Biochemist: The target is a bacterial SURF1-like protein: MDDFRDWLGEHWGLLALGVTAAALGLWWWQGRPLAQPAGMLAPEEPLQATAEPADPWTFRNHRLTPLARFELRARILGVERYRFDRPAELSPVDFALGWGPMSDSRLLQEIRVTQRDRWFFWSAAHLPVSPEVIMQHAANMHLIPANASVERRLLAARPGQLVMLRGQLVRADGQDGWHWISSLTRTDTGDGSCEVVWVETVGIADR

The starting minibinder is: MYVIFSVKSDEPEEFAEFLKKKLKKEGIDDGVDVEVDKNHLRVFMSSDDDFDPDEFIEYMEEIFEKFLERKKR

Structural biologist: All structures and effects on binding here are computed estimates, and none has been tested experimentally.

Biochemist: Does predicted binding rise after V7I in the binder?

Structural biologist: No, it stays about flat, so the starting design remains the parent. V7, on the binder's first strand, lies against the target's W119 and F121. Isoleucine keeps both contacts, and its extra carbon seems to add little.

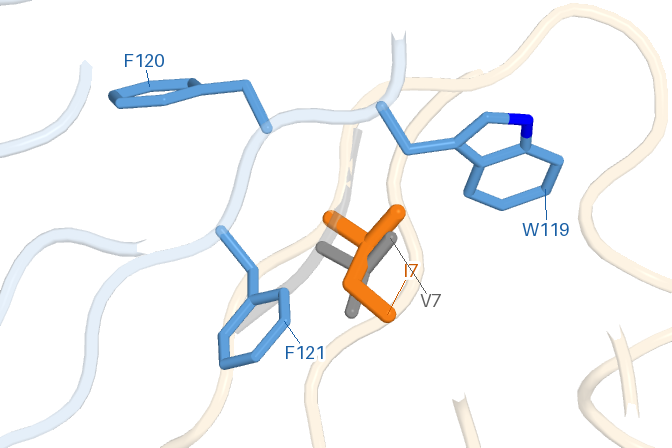
V7I beside target W119, F120 and F121, with the old side chain gray, the new one orange and target residues blue. In every panel, a dashed line is a polar contact in that particular model; only those that persist from model to model count as bonds in the text.

Biochemist: Is D37E+I57N expected to harm or help the complex?

Structural biologist: Harm, so it is dropped. In the parent, binder D37 on the second strand grazes target D188, and I57 on the second helix rests against target S123. A polar asparagine may suit that helix face poorly, but the variant cannot be placed reliably, so its contacts are unknown.

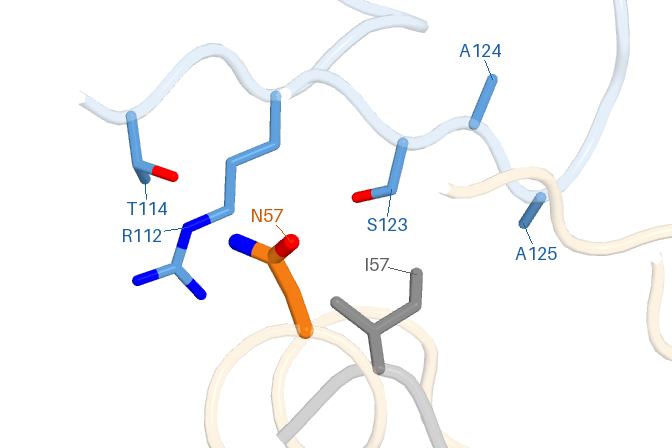
I57N with target R112, T114, S123, A124 and A125.

Biochemist: Say we engineered in K38M. Predicted gain, loss or no real change?

Structural biologist: Loss, and the parent stays. The binder's loop residue K38 only brushes target T189. Methionine removes a positive charge near an acidic target loop, which might matter, but the new binding mode is uncertain and so faint a contact does not explain the drop.

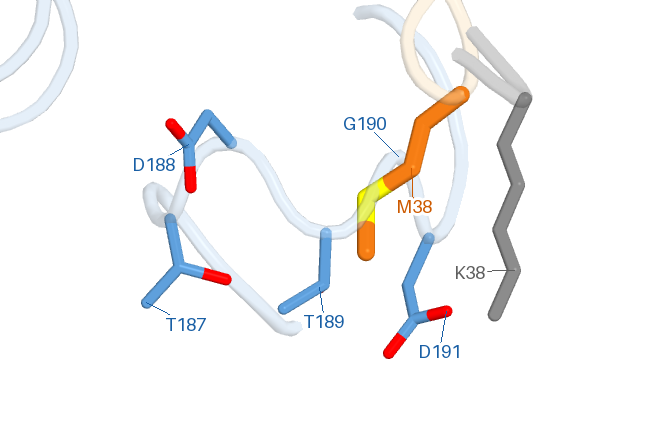
K38M, laid onto the parent's pose, with target T187, D188, T189, G190 and D191.

Biochemist: Does modeled binding improve with H40S+E61R?

Structural biologist: No, it falls, and neither is kept. Binder H40, on the third strand, meets target M135 and D188. Binder E61, on the second helix, forms a salt bridge with target R112 and lies against F121. Serine offers less surface, and arginine could repel R112, though without a trustworthy pose both explanations are guesses.

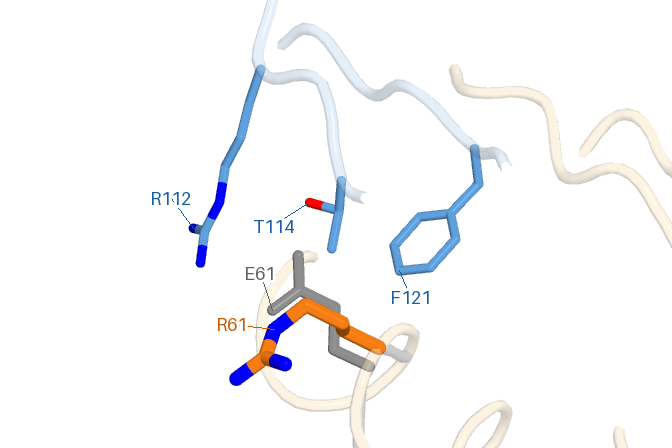
E61R, laid onto the parent's pose, with target R112, T114 and F121.

Biochemist: Is D10N+F64L harmful or helpful in the prediction?

Structural biologist: Neither; it is roughly neutral, and the parent stands. Leucine at binder position 64, on the second helix, reaches target W119 and F121 as phenylalanine does, suggesting that a nonaromatic hydrophobe can serve here. In the binder's loop, D10 skims target G192 and S193, while N10 settles against G192.

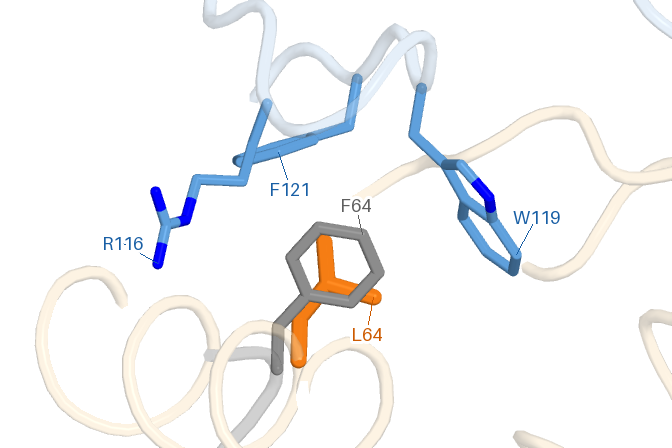
F64L with target R116, W119 and F121.

Biochemist: Suppose we introduce I4V+N39G. Is a gain or a loss expected?

Structural biologist: A loss, so we keep the parent. Binder I4 hydrogen-bonds backbone to backbone with target A124, and nestles among W122, A124, L127 and P131. Valine may fill that hydrophobic patch less well. Glycine removes the side chain of binder N39, a loop residue touching target G192. The variant's placement is unreliable, and either substitution could be responsible.

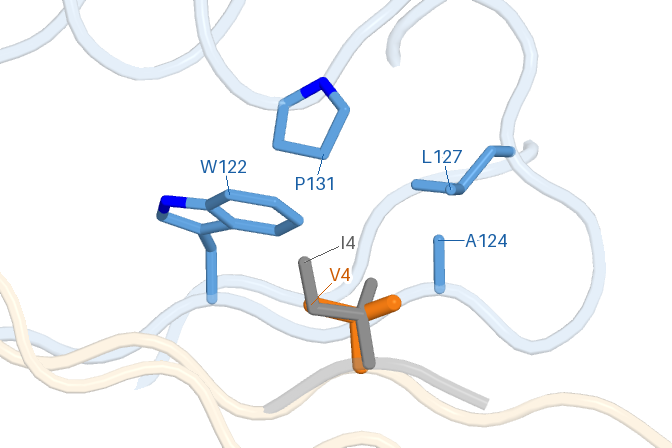
I4V with target W122, A124, L127 and P131.

Biochemist: Does F5M+R42H raise predicted binding?

Structural biologist: No, it lowers it, and the pair is discarded. On the binder's strands, F5 lies against target F121 and R42 forms a salt bridge with target E132. Methionine gives up the ring, and histidine is shorter than arginine and mostly uncharged. Both interactions could suffer, but no dependable pose emerges to show it.

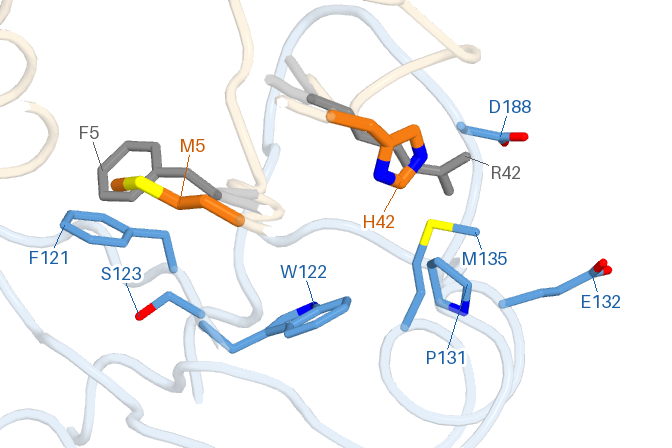
R42H and F5M with target F121, W122, S123, P131, E132, M135 and D188.

Biochemist: Would Y2P harm or help the modeled complex?

Structural biologist: Help, and this variant becomes the parent. Binder Y2, just before the first strand, leans on target L127. Proline only grazes A124, A125 and L127, while binder I57 gains contact with target A125. The contacts don't readily explain the gain; proline may stiffen the backbone leading into the strand.

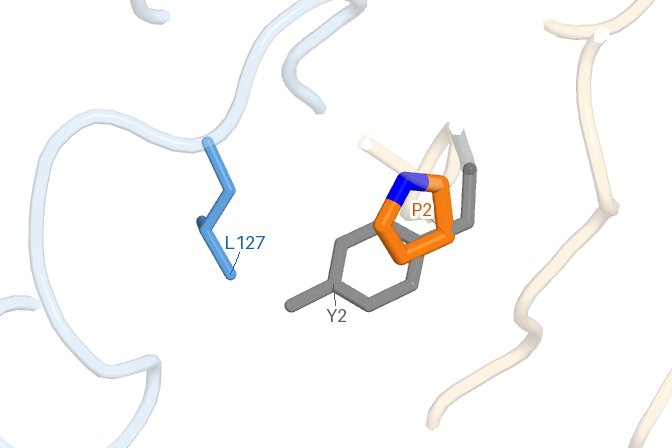
Y2P with target L127.

Biochemist: Say we build in I4Y+S6L+V7Y+F64M. What is the predicted effect?

Structural biologist: A loss, so the Y2P parent stays. Binder Y4 keeps only target W122 and loses the backbone bond to A124. L6 loses serine's backbone bond to W122, Y7 merely skims the target's aromatic residues, and M64 keeps F121 but not W119. Binder D10 also loses a hydrogen bond to the backbone of target S193. The added bulk plausibly pries the paired strands apart, though no single substitution can be blamed.

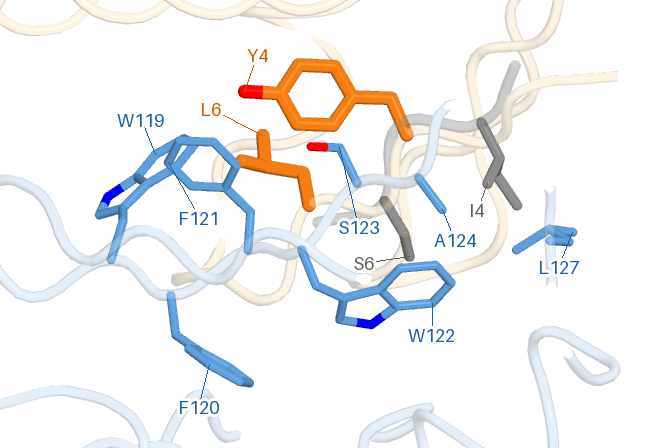
I4Y and S6L with target W119, F120, F121, W122, S123, A124 and L127.

Biochemist: Does computed binding rise after S6G+K8Q+F44Y+E61M?

Structural biologist: Yes, by a large margin, and all four enter the parent. Binder G6 sheds serine's side-chain contact with target W122 but keeps the backbone bond. Where binder K8 engages only target S193, Q8 pairs its backbone with F120, lies against F120 and C194, and hydrogen-bonds to the backbones of N140 and S193. Glutamine's neutral amide can both donate and accept hydrogen bonds, which suits such a site.

On the binder's third strand, Y44 reaches target P131, where F44 has no steady contact. Binder M61 gives up the R112 salt bridge but stays against target F121, a natural partner for methionine. Elsewhere, binder F15 gains target W119, while L68 loses it and K72 loses its salt bridge to target D117. Longer strand pairing may underlie the gain, but the credit belongs to the set.

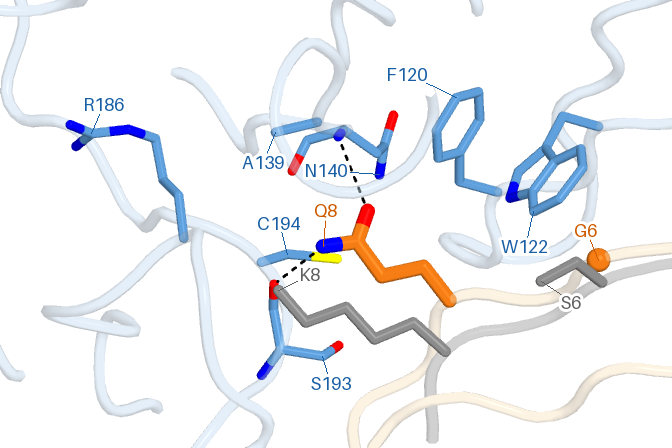
K8Q and S6G with target F120, W122, A139, N140, R186, S193 and C194.

Biochemist: Is M61S+F67N predicted to be harmful or helpful?

Structural biologist: Very harmful, and it is not kept. On the binder's second helix, M61 covers target F121 and F67 meets W119. S61 touches R116 instead, and N67 has no steady partner. Binder E65 ends up near the like-charged target D117, and binder P53 loses target A125. Smaller polar side chains probably leave the aromatic patch poorly covered and let the helix shift.

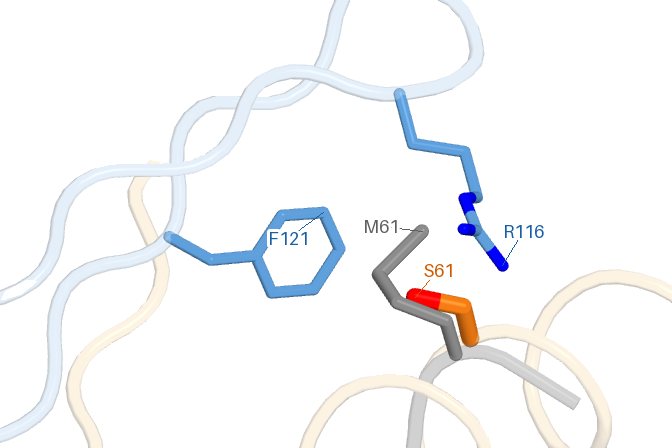
M61S, with the old binder laid onto the new pose, beside target R116 and F121.

Biochemist: Say we engineered in F5Y+S9Q+F15L+N39D. Predicted gain, loss or no real change?

Structural biologist: A large loss, leaving the parent unchanged. Binder Y5 meets target S123 instead of F121, while Q9 and L15 still touch target W119, as their predecessors do. Binder N39 lies against target G192 and S193, but D39 scarcely reaches S193. Binder I4 also loses side-chain contact with target A124. Losing the aromatic pairing or putting an acid near the target's acidic loop could each contribute.

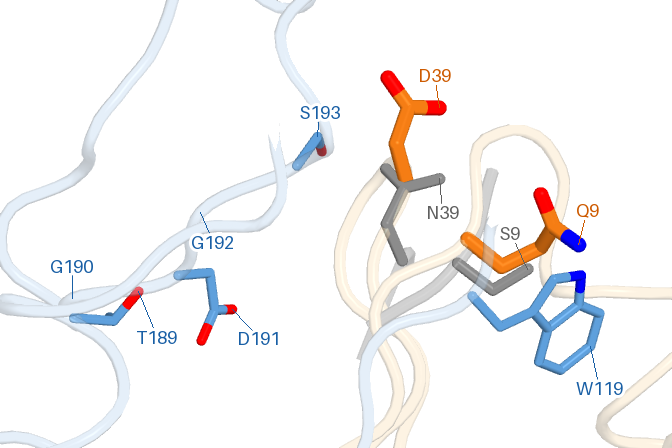
N39D and S9Q with target W119, T189, G190, D191, G192 and S193.

Biochemist: Does predicted binding go up with V7A+N39G?

Structural biologist: Yes, it rises, and this is the new parent. Binder A7 still touches target W119 and F121, while G39 only brushes G192 and S193. Binder S9 now hydrogen-bonds to target W119, and D10 to H142 and W180, although Y44 loses target P131 and F67 loses W119. Smaller side chains may let the loop after the first strand settle closer. N39G also appears in the weaker variant with I4V, so its own effect remains unclear.

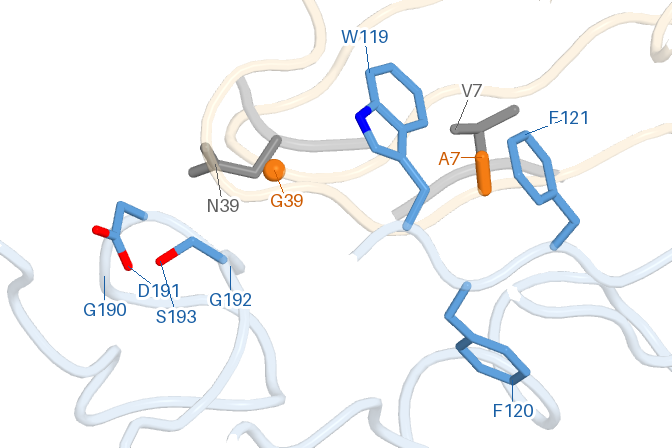
V7A and N39G with target W119, F120, F121, G190, D191, G192 and S193.

Biochemist: Should we expect M1E to harm or help?

Structural biologist: Neither; it is predicted to be roughly neutral and is left out. Binder M1 has no steady target contact in this parent, and glutamate just grazes target L127. The terminus seems to contribute little.

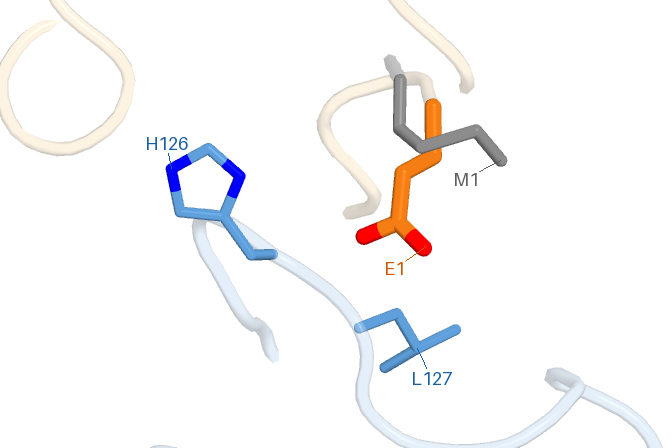
M1E with target H126 and L127.

Biochemist: Suppose we make V3M+D10P+P12A+I57V. What does the prediction say?

Structural biologist: No real change, so the parent stands. Binder M3 loosens valine's contact with target A125. P10 trades aspartate's hydrogen bonds to target H142, W180 and C194 for contact with S193. A12, like proline, skims target W119, and V57 meets R112 instead of S123. Binder Q8 loses its bond to target N140, but new contacts from binder M1, I4 and E11 may compensate.

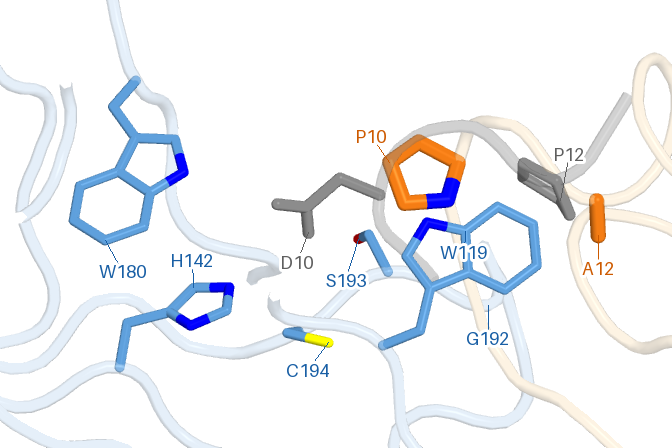
D10P and P12A with target W119, H142, W180, G192, S193 and C194.

Biochemist: Does modeled binding rise after I4V+F64H?

Structural biologist: No, it falls sharply, and the pair is rejected. Binder V4 keeps the backbone bond to target A124 and contacts with W122 and L127, but misses P131. H64 stays against target W119 and F121 and hydrogen-bonds to W119, yet loses phenylalanine's contacts with R116 and D117. Binder S9 loses its own bond to W119. Both sites probably want more hydrophobic surface. Both variants containing I4V fare worse, but neither isolates it.

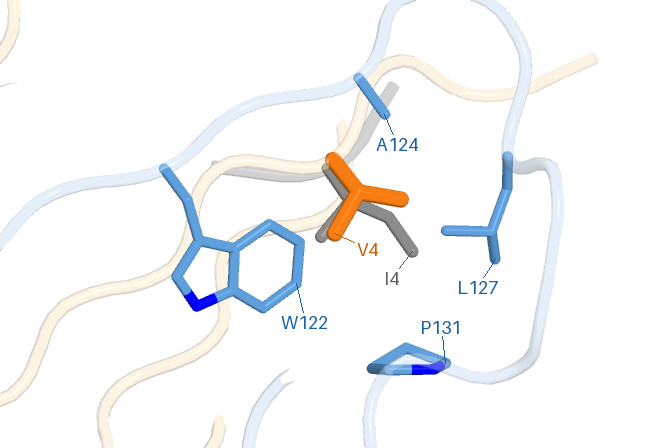
I4V with target W122, A124, L127 and P131.

Biochemist: Which design is best overall?

Structural biologist: The one carrying Y2P+S6G+V7A+K8Q+N39G+F44Y+E61M. It is predicted to bind far better than the start, with a confidently modeled interface.

Its sequence is: MPVIFGAQSDEPEEFAEFLKKKLKKEGIDDGVDVEVDKGHLRVYMSSDDDFDPDEFIEYMMEIFEKFLERKKR

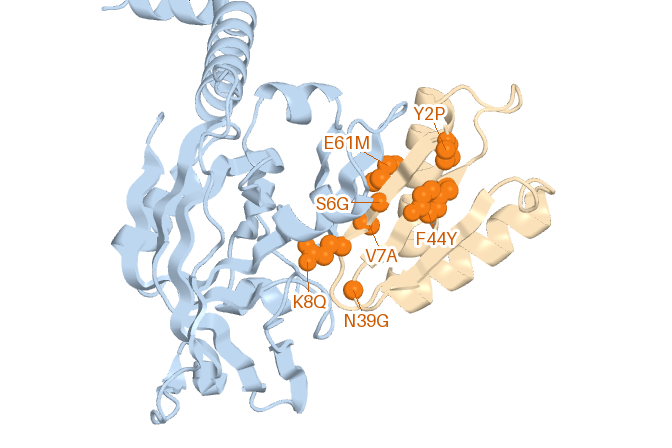
The final complex, with the target pale blue, the binder pale orange and side chains that differ from the start as orange spheres.

Biochemist: What does this target want from a binder?

Structural biologist: The predictions favor a strand whose positions 4, 6 and 8 pair with the backbone of target A124, W122 and F120. They favor proline at binder position 2, isoleucine at 4, small residues at 6 and 7, and glutamine at 8 to reach the target backbone around N140 and S193. Binder F5, M61 and F64 cover the target's W119 and F121 patch with hydrophobic side chains, and leucine appears tolerable at 64. Around this core, binder S9 and D10 supply hydrogen bonds, though D10 seems replaceable, and binder R42, D54 and E65 form salt bridges with target E132, R112 and R116.

The predictions argue against crowding the strand with bulky residues, shortening I4, putting serine or arginine at 61 or histidine at 64, and disturbing F5, K38 or R42. Most of those cautions rest on combined substitutions, so they are firmer as a pattern than for any one position.